# Fitting a nanobody to the helix and sheet of an Acinetobacter protein

How does a binder grip a surface that mixes acidic side chains with exposed aromatic rings? Charges need partners when they leave water, while rings favor close nonpolar packing. That is the problem posed by this Regulator of ribonuclease activity B domain-containing protein from Acinetobacter, at a site spanning helix, strands and loops.

The target sequence: MQNEIDEASTLNTLNRMSNAGLDLTQPRLFDFQLWLPNQGAAIQISQEVFNMGFKASIYQDDEDRSWTCECSKVIIPSFENVIEIERKLHFLAQSYDGYSDGFGTMG

The starting binder, a 115-residue nanobody: QVQLVESGGALVQPGGSLRLSCAASGFTVSTGIMRWYRQAPGKEREWVAGMYNRGGTTSYEDSVKGRFTISRDDARNTVYLQMNSLKPEDTAVYYCNVGKLNPYWGQGTQVTVSS

This is the structural model for those sequences.
């Protein structure tokens, strides 16, 4: 089963940010969302992404009761840098039955 | 290019049923997290249902549990929302979504429940 990040989707998202006025050549605090099925998974993955150099926070989604790990890091958000991070985080999340759930910045 | 196209909205009587479709392109529905939202006139968009992994883990907002079912057809790259026992308060534009921080939305499909 193919569990890869869709590169076309990532490029489209970065293009939308650029078209909206975000300068992608400058360091930006980027947030990467990981969806986790339970609290234990969220706690474990938060410790791992912290050791990878991210700020990590977890919370339970009040609506669907799933868990989110928000992984934040200052990066220059080129396509190559973003896709590399997405792949690493998605690969890690799969070991906890989780998935990458997008990225963003506070602009 | 990611695109989502909702369809299937209609005028129905209370107690009726509808099935909404969300046809996706540029994105494989079985690899991601698909969600349905709705927005009634004068209200904020609210989450309705989600499908969260390849095993089909699903979750529902309390007021639709037991009445709505999210499902997926991987061959058609399409997500469905089966809505049964419809009530006037289910009247809204329904949107499918992928992505949380930088979301993609369809144009929406209108569901109207009225006698």
């Amino acid at each position: 089963m193919q569990n890869e990040i869709d590169e076309a989707s990532t490029l489209n998202t970065l293009n939308r940010m650029s078209n909206a006025g975000l300068d992608l050549t400058q360091p930006r605090l980027f947030d990467f969302q990981l969806w986790l099925p339970n609290q234990g998974a969220a706690i474990q993955i938060s410790q791992e992404v912290f050791n990878m150099g991210f700020k990590a926070s977890i919370y339970q989604d009040d609506e669907d009761r799933s868990w989110t790990c928000e992984c934040s890091k200052v990066i220059i958000p080129s396509f190559e840098n973003v896709i590399e991070i997405e792949r690493k985080l998605h690969f890690l999340a799969q070991s906890y039955d989780g998935y990458s759930d997008g990225f963003g910045t506070m602009g | 290019q990611v695109q989502l196209v909702e369809s299937g909205g209609a005028l129905v009587q209370p107690g009726g049923s509808l099935r909404l479709s969300c046809a996706a392109s540029g994105f494989t529905v079985s690899t991601g997290i698909m969600r349905w939202y709705r927005q009634a006139p004068g209200k904020e968009r609210e989450w309705v249902a989600g499908m969260y992994n390849r095993g089909g883990t699903t979750s529902y907002e309390d007021s639709v549990k037991g009445r709505f079912t999210i499902s997926r057809d991987d061959a058609r790259n399409t997500v469905y929302l089966q809505m049964n026992s419809l009530k006037p308060e289910d009247t809204a534009v329904y949107y499918c979504n992928v992505g949380k921080l930088n979301p993609y939305w369809g144009q929406g499909t209108q569901v109207t429940v009225s006698s």

Residues are numbered sequentially along each chain, not by an antibody scheme. Structures and binding changes here come from a prediction model and its interface score, not from lab measurements. Each design modifies the baseline, the best binder so far, and substitutions always belong to the binder.

## The CDR loops across the site

What does Ser59His + Gly99Asn + Pro103Arg do across CDR2 and CDR3? It is inferior by the score, and the starting binder remains the baseline. Ser59 and Gly99 only graze the target, while the Pro103 backbone hydrogen-bonds to target Arg16. A new arginine there might repel Arg16, but the variant has no reliable pose and no single substitution can be blamed.

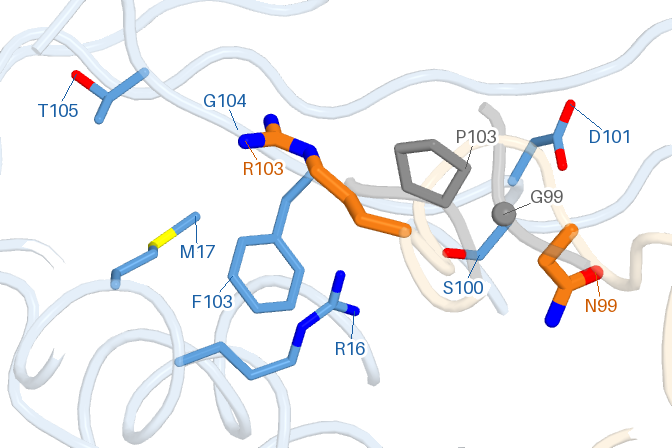
Gly99Asn and Pro103Arg are laid onto the earlier pose near target Arg16 and Asp101, with old side chains gray, new ones orange and target residues blue. These views use one predicted model apiece and draw its polar contacts as dashes; a bond that most other predictions lack is treated as absent in the text.

How does Tyr52Val fare in CDR2? It is predicted to boost binding and becomes the baseline. Tyrosine packs against target Trp35 and Asp64, hydrogen-bonding to the latter. Valine gives up Asp64 but touches both Trp35 and Tyr99, and CDR3 gains hydrogen bonds to target Arg16 and Asn12. A compact nonpolar group may seat better against these rings.

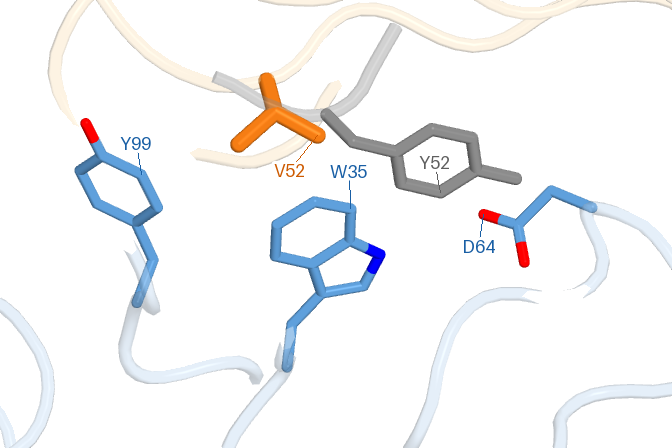
Tyr52Val is shown with target Trp35, Asp64 and Tyr99.

What about Thr31Arg + Ile33Pro + Asn53Ser, in CDR1 and CDR2? This design is far inferior by the score and is dropped. In the baseline, Thr31 is peripheral, Ile33 packs against target Trp35, Tyr99 and Asp101, and Asn53 hydrogen-bonds to Tyr99. Disturbing two neighbors of that ring could be costly, though no dependable pose emerges to confirm it.

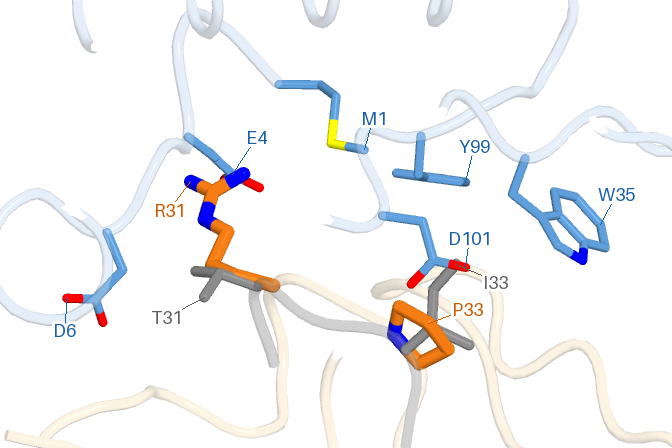
Thr31Arg and Ile33Pro are overlaid on the earlier pose near target Glu4, Asp6, Trp35 and Tyr99.

Does Ile33Val, which removes just one carbon, matter? It is predicted to diminish binding, so isoleucine stays. Valine keeps target Trp35 and Asp101 but loses Tyr99, suggesting that it falls short of the ring in this setting. A new hydrogen bond from binder Thr28 to target Asp6 does not compensate.

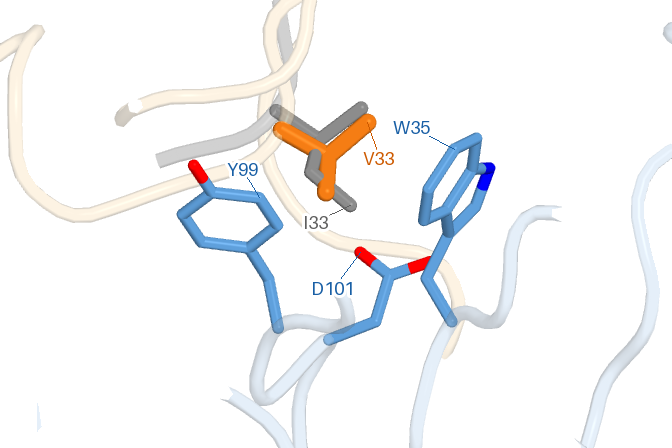
Ile33Val appears beside target Trp35, Tyr99 and Asp101.

What follows from Lys100Asp in CDR3? Predicted binding falls sharply, and lysine is retained. It forms a salt bridge with target Asp61 and a backbone hydrogen bond with target Asp101. The aspartate variant cannot be placed with confidence, plausibly because it brings negative charge to an acidic patch.

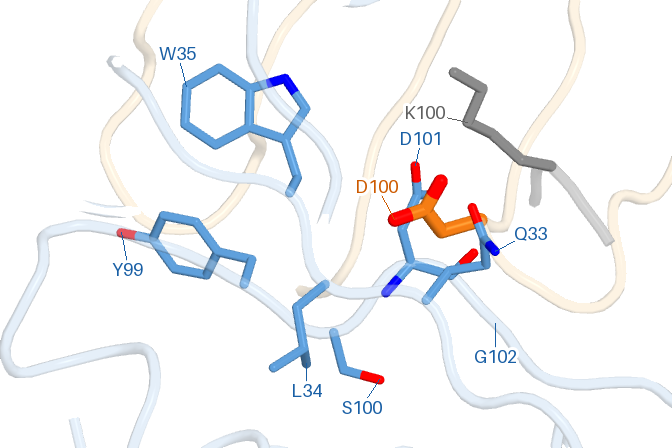
Lys100Asp is laid onto the earlier pose near target Gln33, Trp35 and Asp101.

## CDR1 and the flank of CDR2

How does CDR1 take Thr31Asn + Gly32Lys? The pair is superior by the score and is carried forward. Position 31 still only brushes the target's N-terminal stretch, while Lys32 hydrogen-bonds to target Ser9, where glycine had no steady contact. Binder Val2 gains a backbone bond to target Asn12, but Phe27 packing and two CDR3 backbone bonds disappear. Neither substitution can take sole credit for this reshuffle.

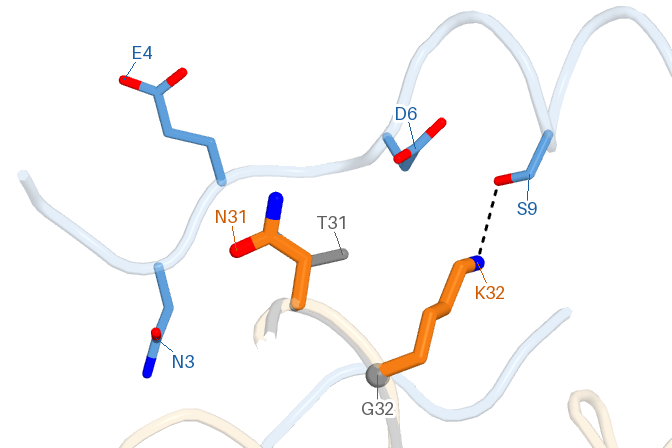
Thr31Asn and Gly32Lys are shown with target Asn3, Glu4, Asp6 and Ser9.

What does Ser59Asp do on the flank of CDR2? It is far inferior by the score, leaving the baseline unchanged. Serine merely skims target Asp64. With no trustworthy pose for the variant, repulsion between neighboring carboxylates is a likely but unconfirmed explanation.

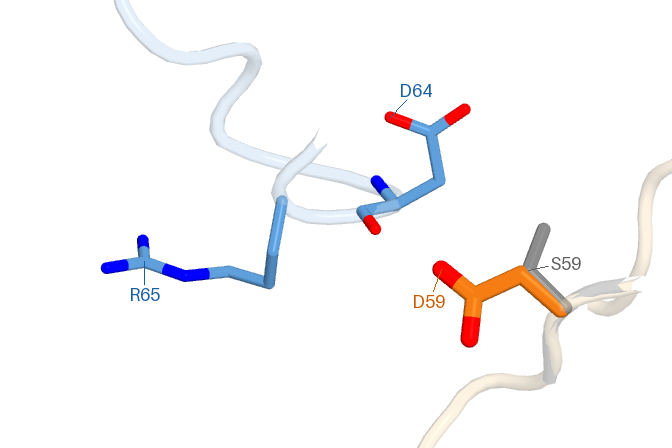
Ser59Asp is overlaid on the earlier pose beside target Asp64 and Arg65.

And Ile33Asp in CDR1? It is predicted to diminish binding greatly and is discarded. Isoleucine rests against target Trp35 and Asp101, so aspartate would replace nonpolar packing with a charge next to another acid. That mismatch may be why no convincing pose appears.

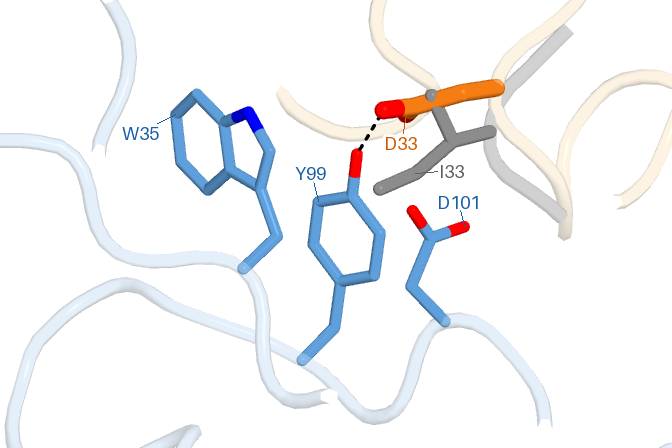
Ile33Asp appears with target Trp35, Tyr99 and Asp101.

What comes of Gly26Arg + Phe27Leu + Ser30Arg, earlier in CDR1? The score is essentially unchanged, so the baseline stands. Leu27 packs against target Ser9, which phenylalanine only grazes, and binder Asn31 and Asn102 each gain a hydrogen bond. Both arginines make just glancing contacts, suggesting that positive charge achieves little without a well-placed partner.

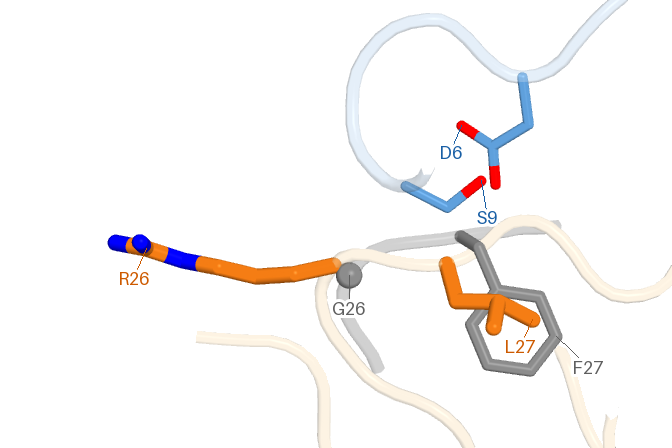
Gly26Arg and Phe27Leu are shown near target Asp6 and Ser9.

## Around the target's Asp101 strand

How does Arg35His fare at the end of CDR1? It is far inferior by the score, and arginine stays. Arg35 forms a salt bridge with target Asp101. Histidine is shorter and mostly uncharged at neutral pH, so it probably cannot replace that link, and the model finds no secure pose.

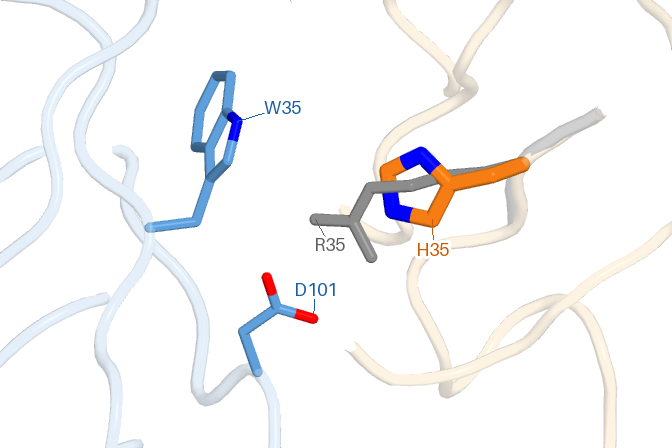
Arg35His is laid onto the earlier pose near target Trp35 and Asp101.

What does Gly99Asn do by itself in CDR3? It is predicted to boost binding and joins the baseline. Glycine has no steady contact, whereas asparagine packs against target Asp101 and Gly102. Binder Lys100 gains backbone hydrogen bonds to Asp101 and Asn102 regains its bond to target Arg16, although Lys32 loses Ser9. Asparagine may steady CDR3 along the strand. Its earlier appearance in an inferior triple, on another baseline, shows how a combination can hide a useful substitution.

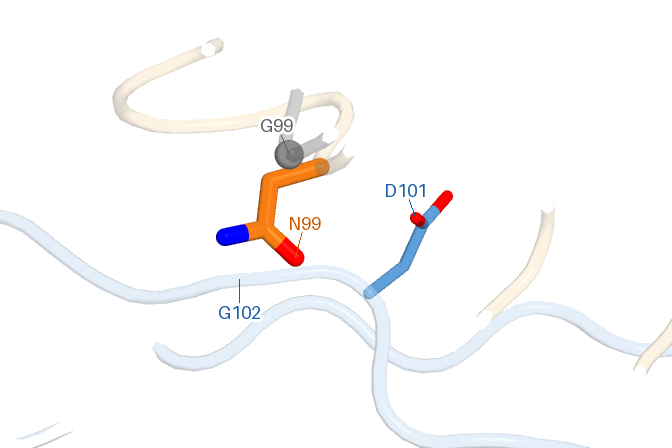
Gly99Asn is shown against target Asp101 and Gly102.

Does Arg35His behave differently with Asn99 present? It again diminishes predicted binding steeply and is set aside. Arg35 still pairs with target Asp101 in the baseline, and histidine again yields no reliable pose. The added CDR3 contacts apparently cannot stand in for that salt bridge.

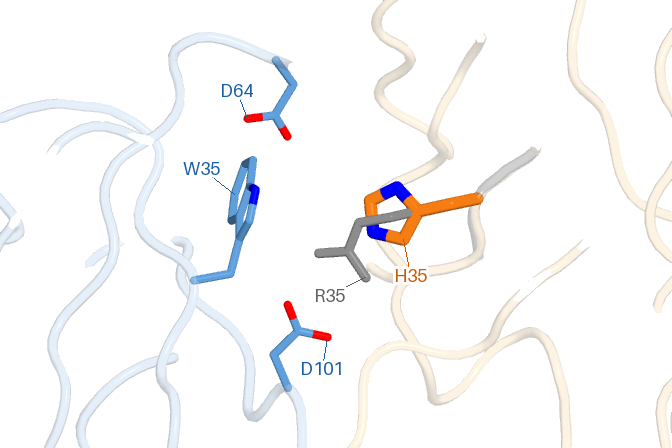
Arg35His is overlaid on the earlier pose near target Trp35, Asp64 and Asp101.

What about Ile33Thr + Lys100Arg? The pair is far inferior by the score and is not kept. Baseline Ile33 packs against target Trp35 and Tyr99, while Lys100 bridges to both Asp61 and Glu63. Threonine adds polarity beside the rings, and arginine keeps the charge but changes its shape. Either could be responsible, and the pose is too uncertain to say.

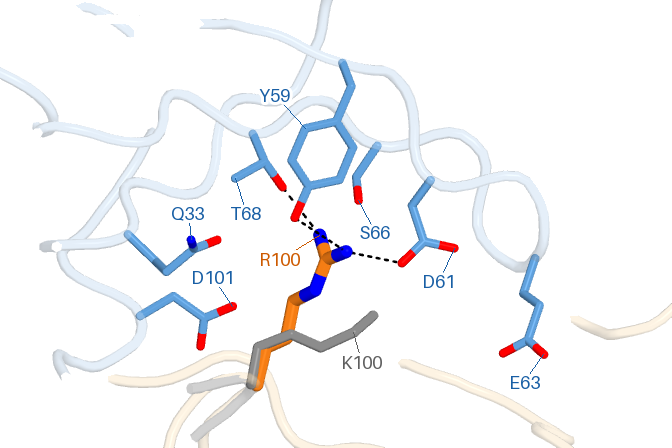
Lys100Arg appears among target Asp61, Glu63 and Asp101.

## CDR3 between helix and sheet

How does Pro103Glu fare? Predicted binding drops heavily, so proline remains. Its backbone accepts a hydrogen bond from target Arg16, which might seem a natural partner for glutamate, yet no dependable pose results. The contacts do not explain this, though proline's rigid ring may hold the loop in shape.

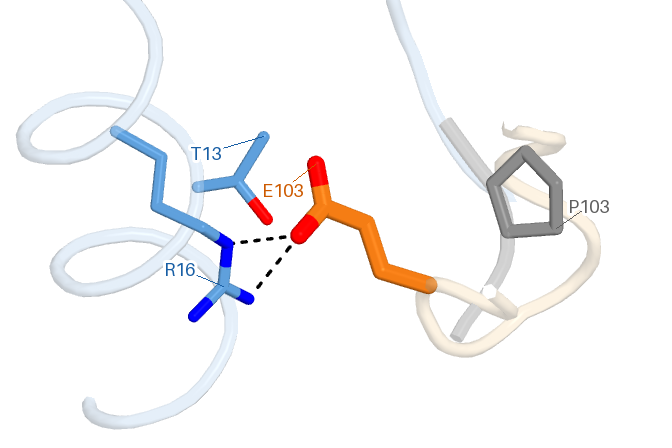
Pro103Glu is shown beside target Thr13 and Arg16.

What does Gly26Asn + Tyr104Arg do in CDR1 and CDR3? It is far inferior by the score, and the baseline holds. Gly26 barely meets the target, but Tyr104 hydrogen-bonds to target Asn12 and Thr13 and packs against Arg16. Trading that ring for a like charge beside Arg16 could hurt, as could losing glycine's flexibility. The variant offers no firm pose to distinguish them.

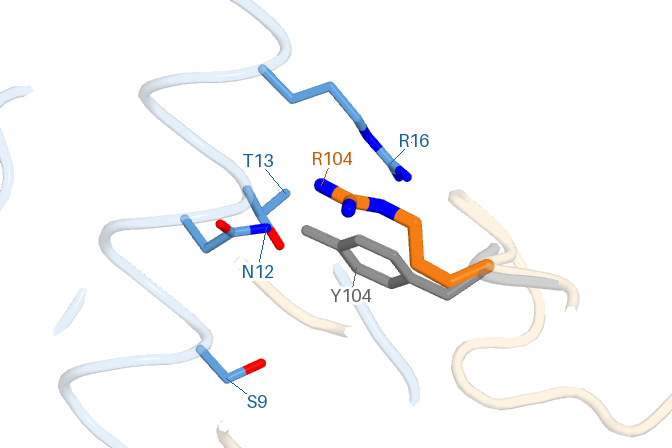
Tyr104Arg is laid onto the earlier pose near target Asn12, Thr13 and Arg16.

What happens with Ile33Val + Arg54Lys + Asn102Phe, one in each CDR? The design is predicted to boost binding greatly and becomes the baseline. Phe102 extends asparagine's packing on target Thr13 to Arg16 and Met17, while keeping the backbone bond to Arg16. Lys54 keeps its backbone bond to target Tyr99 and adds packing on Asp97, and binder Asn99 gains a hydrogen bond to target Gly102.

Val33, inferior alone on an earlier baseline, here touches both target Trp35 and Tyr99. The new aromatic cover on the helix is an appealing explanation for the gain, but the three contributions are not separated.

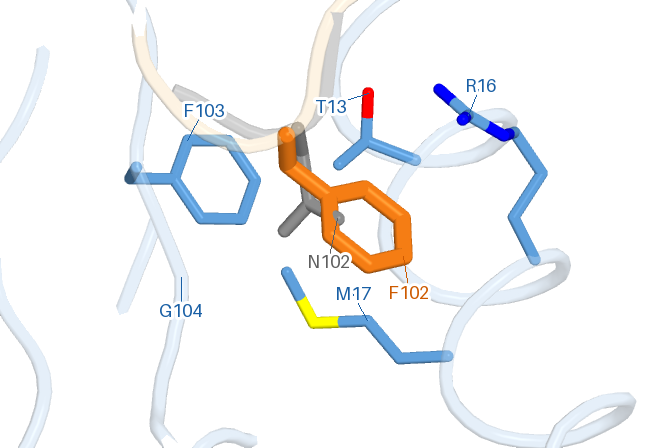
Asn102Phe is shown with target Thr13, Arg16 and Met17.

What is the effect of Leu101Gln in CDR3? Predicted binding is about level, and leucine is retained. Glutamine loses target Asp31 but preserves packing on Gln33, Gly102, Phe103 and Gly104, plus the backbone bond to Asp101. Size and backbone placement seem to matter more here than a purely nonpolar side chain.

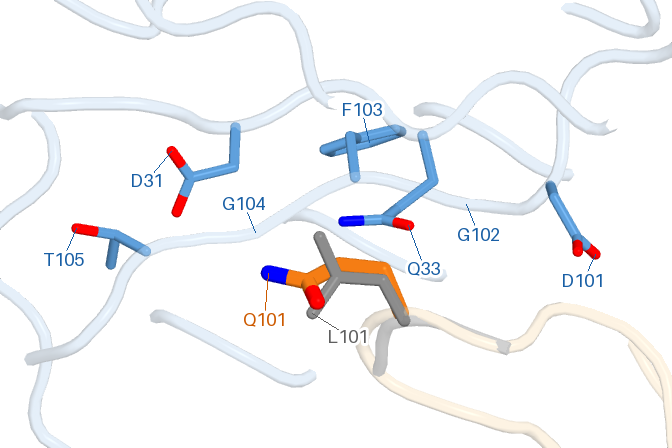
Leu101Gln appears with target Asp31, Gln33 and Phe103.

And Tyr104Phe, which removes a hydroxyl? The score barely moves, so tyrosine stays. Phenylalanine loses the hydrogen bonds to target Asn12 and Thr13 but still packs against Asn12 and Arg16. The ring therefore seems to supply most of this position's value.

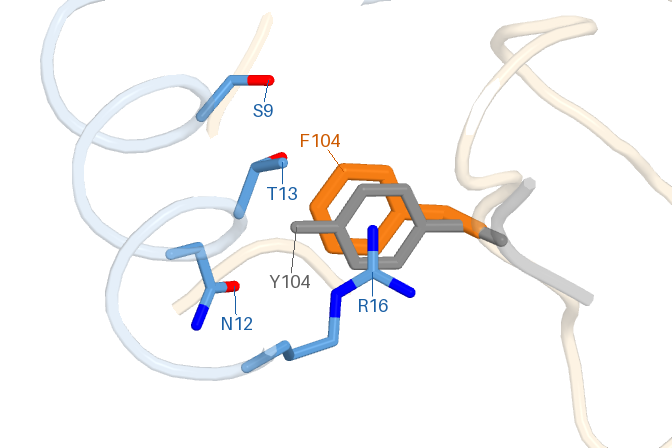
Tyr104Phe is shown beside target Asn12, Thr13 and Arg16.

## What this surface asks of a binder

The best design carries Thr31Asn + Gly32Lys + Ile33Val + Tyr52Val + Arg54Lys + Gly99Asn + Asn102Phe. It is far superior to the start by the score, with a confidently modelled interface.

Its sequence: QVQLVESGGALVQPGGSLRLSCAASGFTVSNKVMRWYRQAPGKEREWVAGMVNKGGTTSYEDSVKGRFTISRDDARNTVYLQMNSLKPEDTAVYYCNVNKLFPYWGQGTQVTVSS

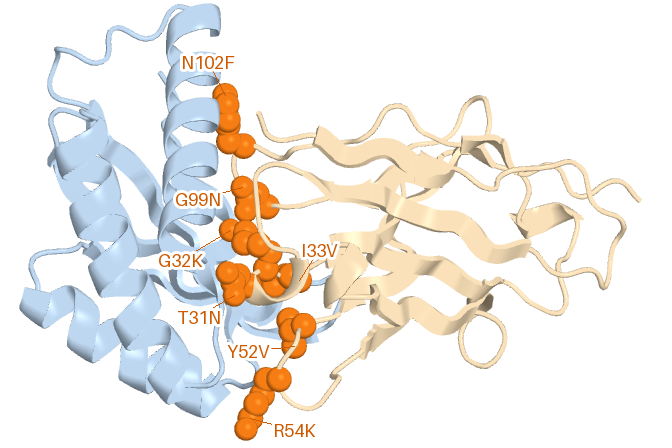
The final complex shows the target in pale blue, the binder in pale orange and side chains that differ from the start as orange spheres.

The predictions favor precisely placed positive charges: binder Arg35 against target Asp101, and binder Lys100 against target Asp61 and Glu63. Target Trp35 and Tyr99 suit branched nonpolar residues, with valine at binder position 52 and isoleucine or, depending on context, valine at 33.

Along the target's strand, they favor binder Asn99 and backbone hydrogen bonds from positions 100 and 101, where 101 accepts leucine or glutamine. Against the helix, they favor Pro103 flanked by aromatic rings at 102 and 104, although Phe102 is supported only in combination.

They disfavor acids at binder positions 33, 59, 100 and 103, and histidine at 35. Extra arginines on the rim of CDR1 bring no evident predicted gain, so positive charge appears most useful where it reaches a specific acid on the target.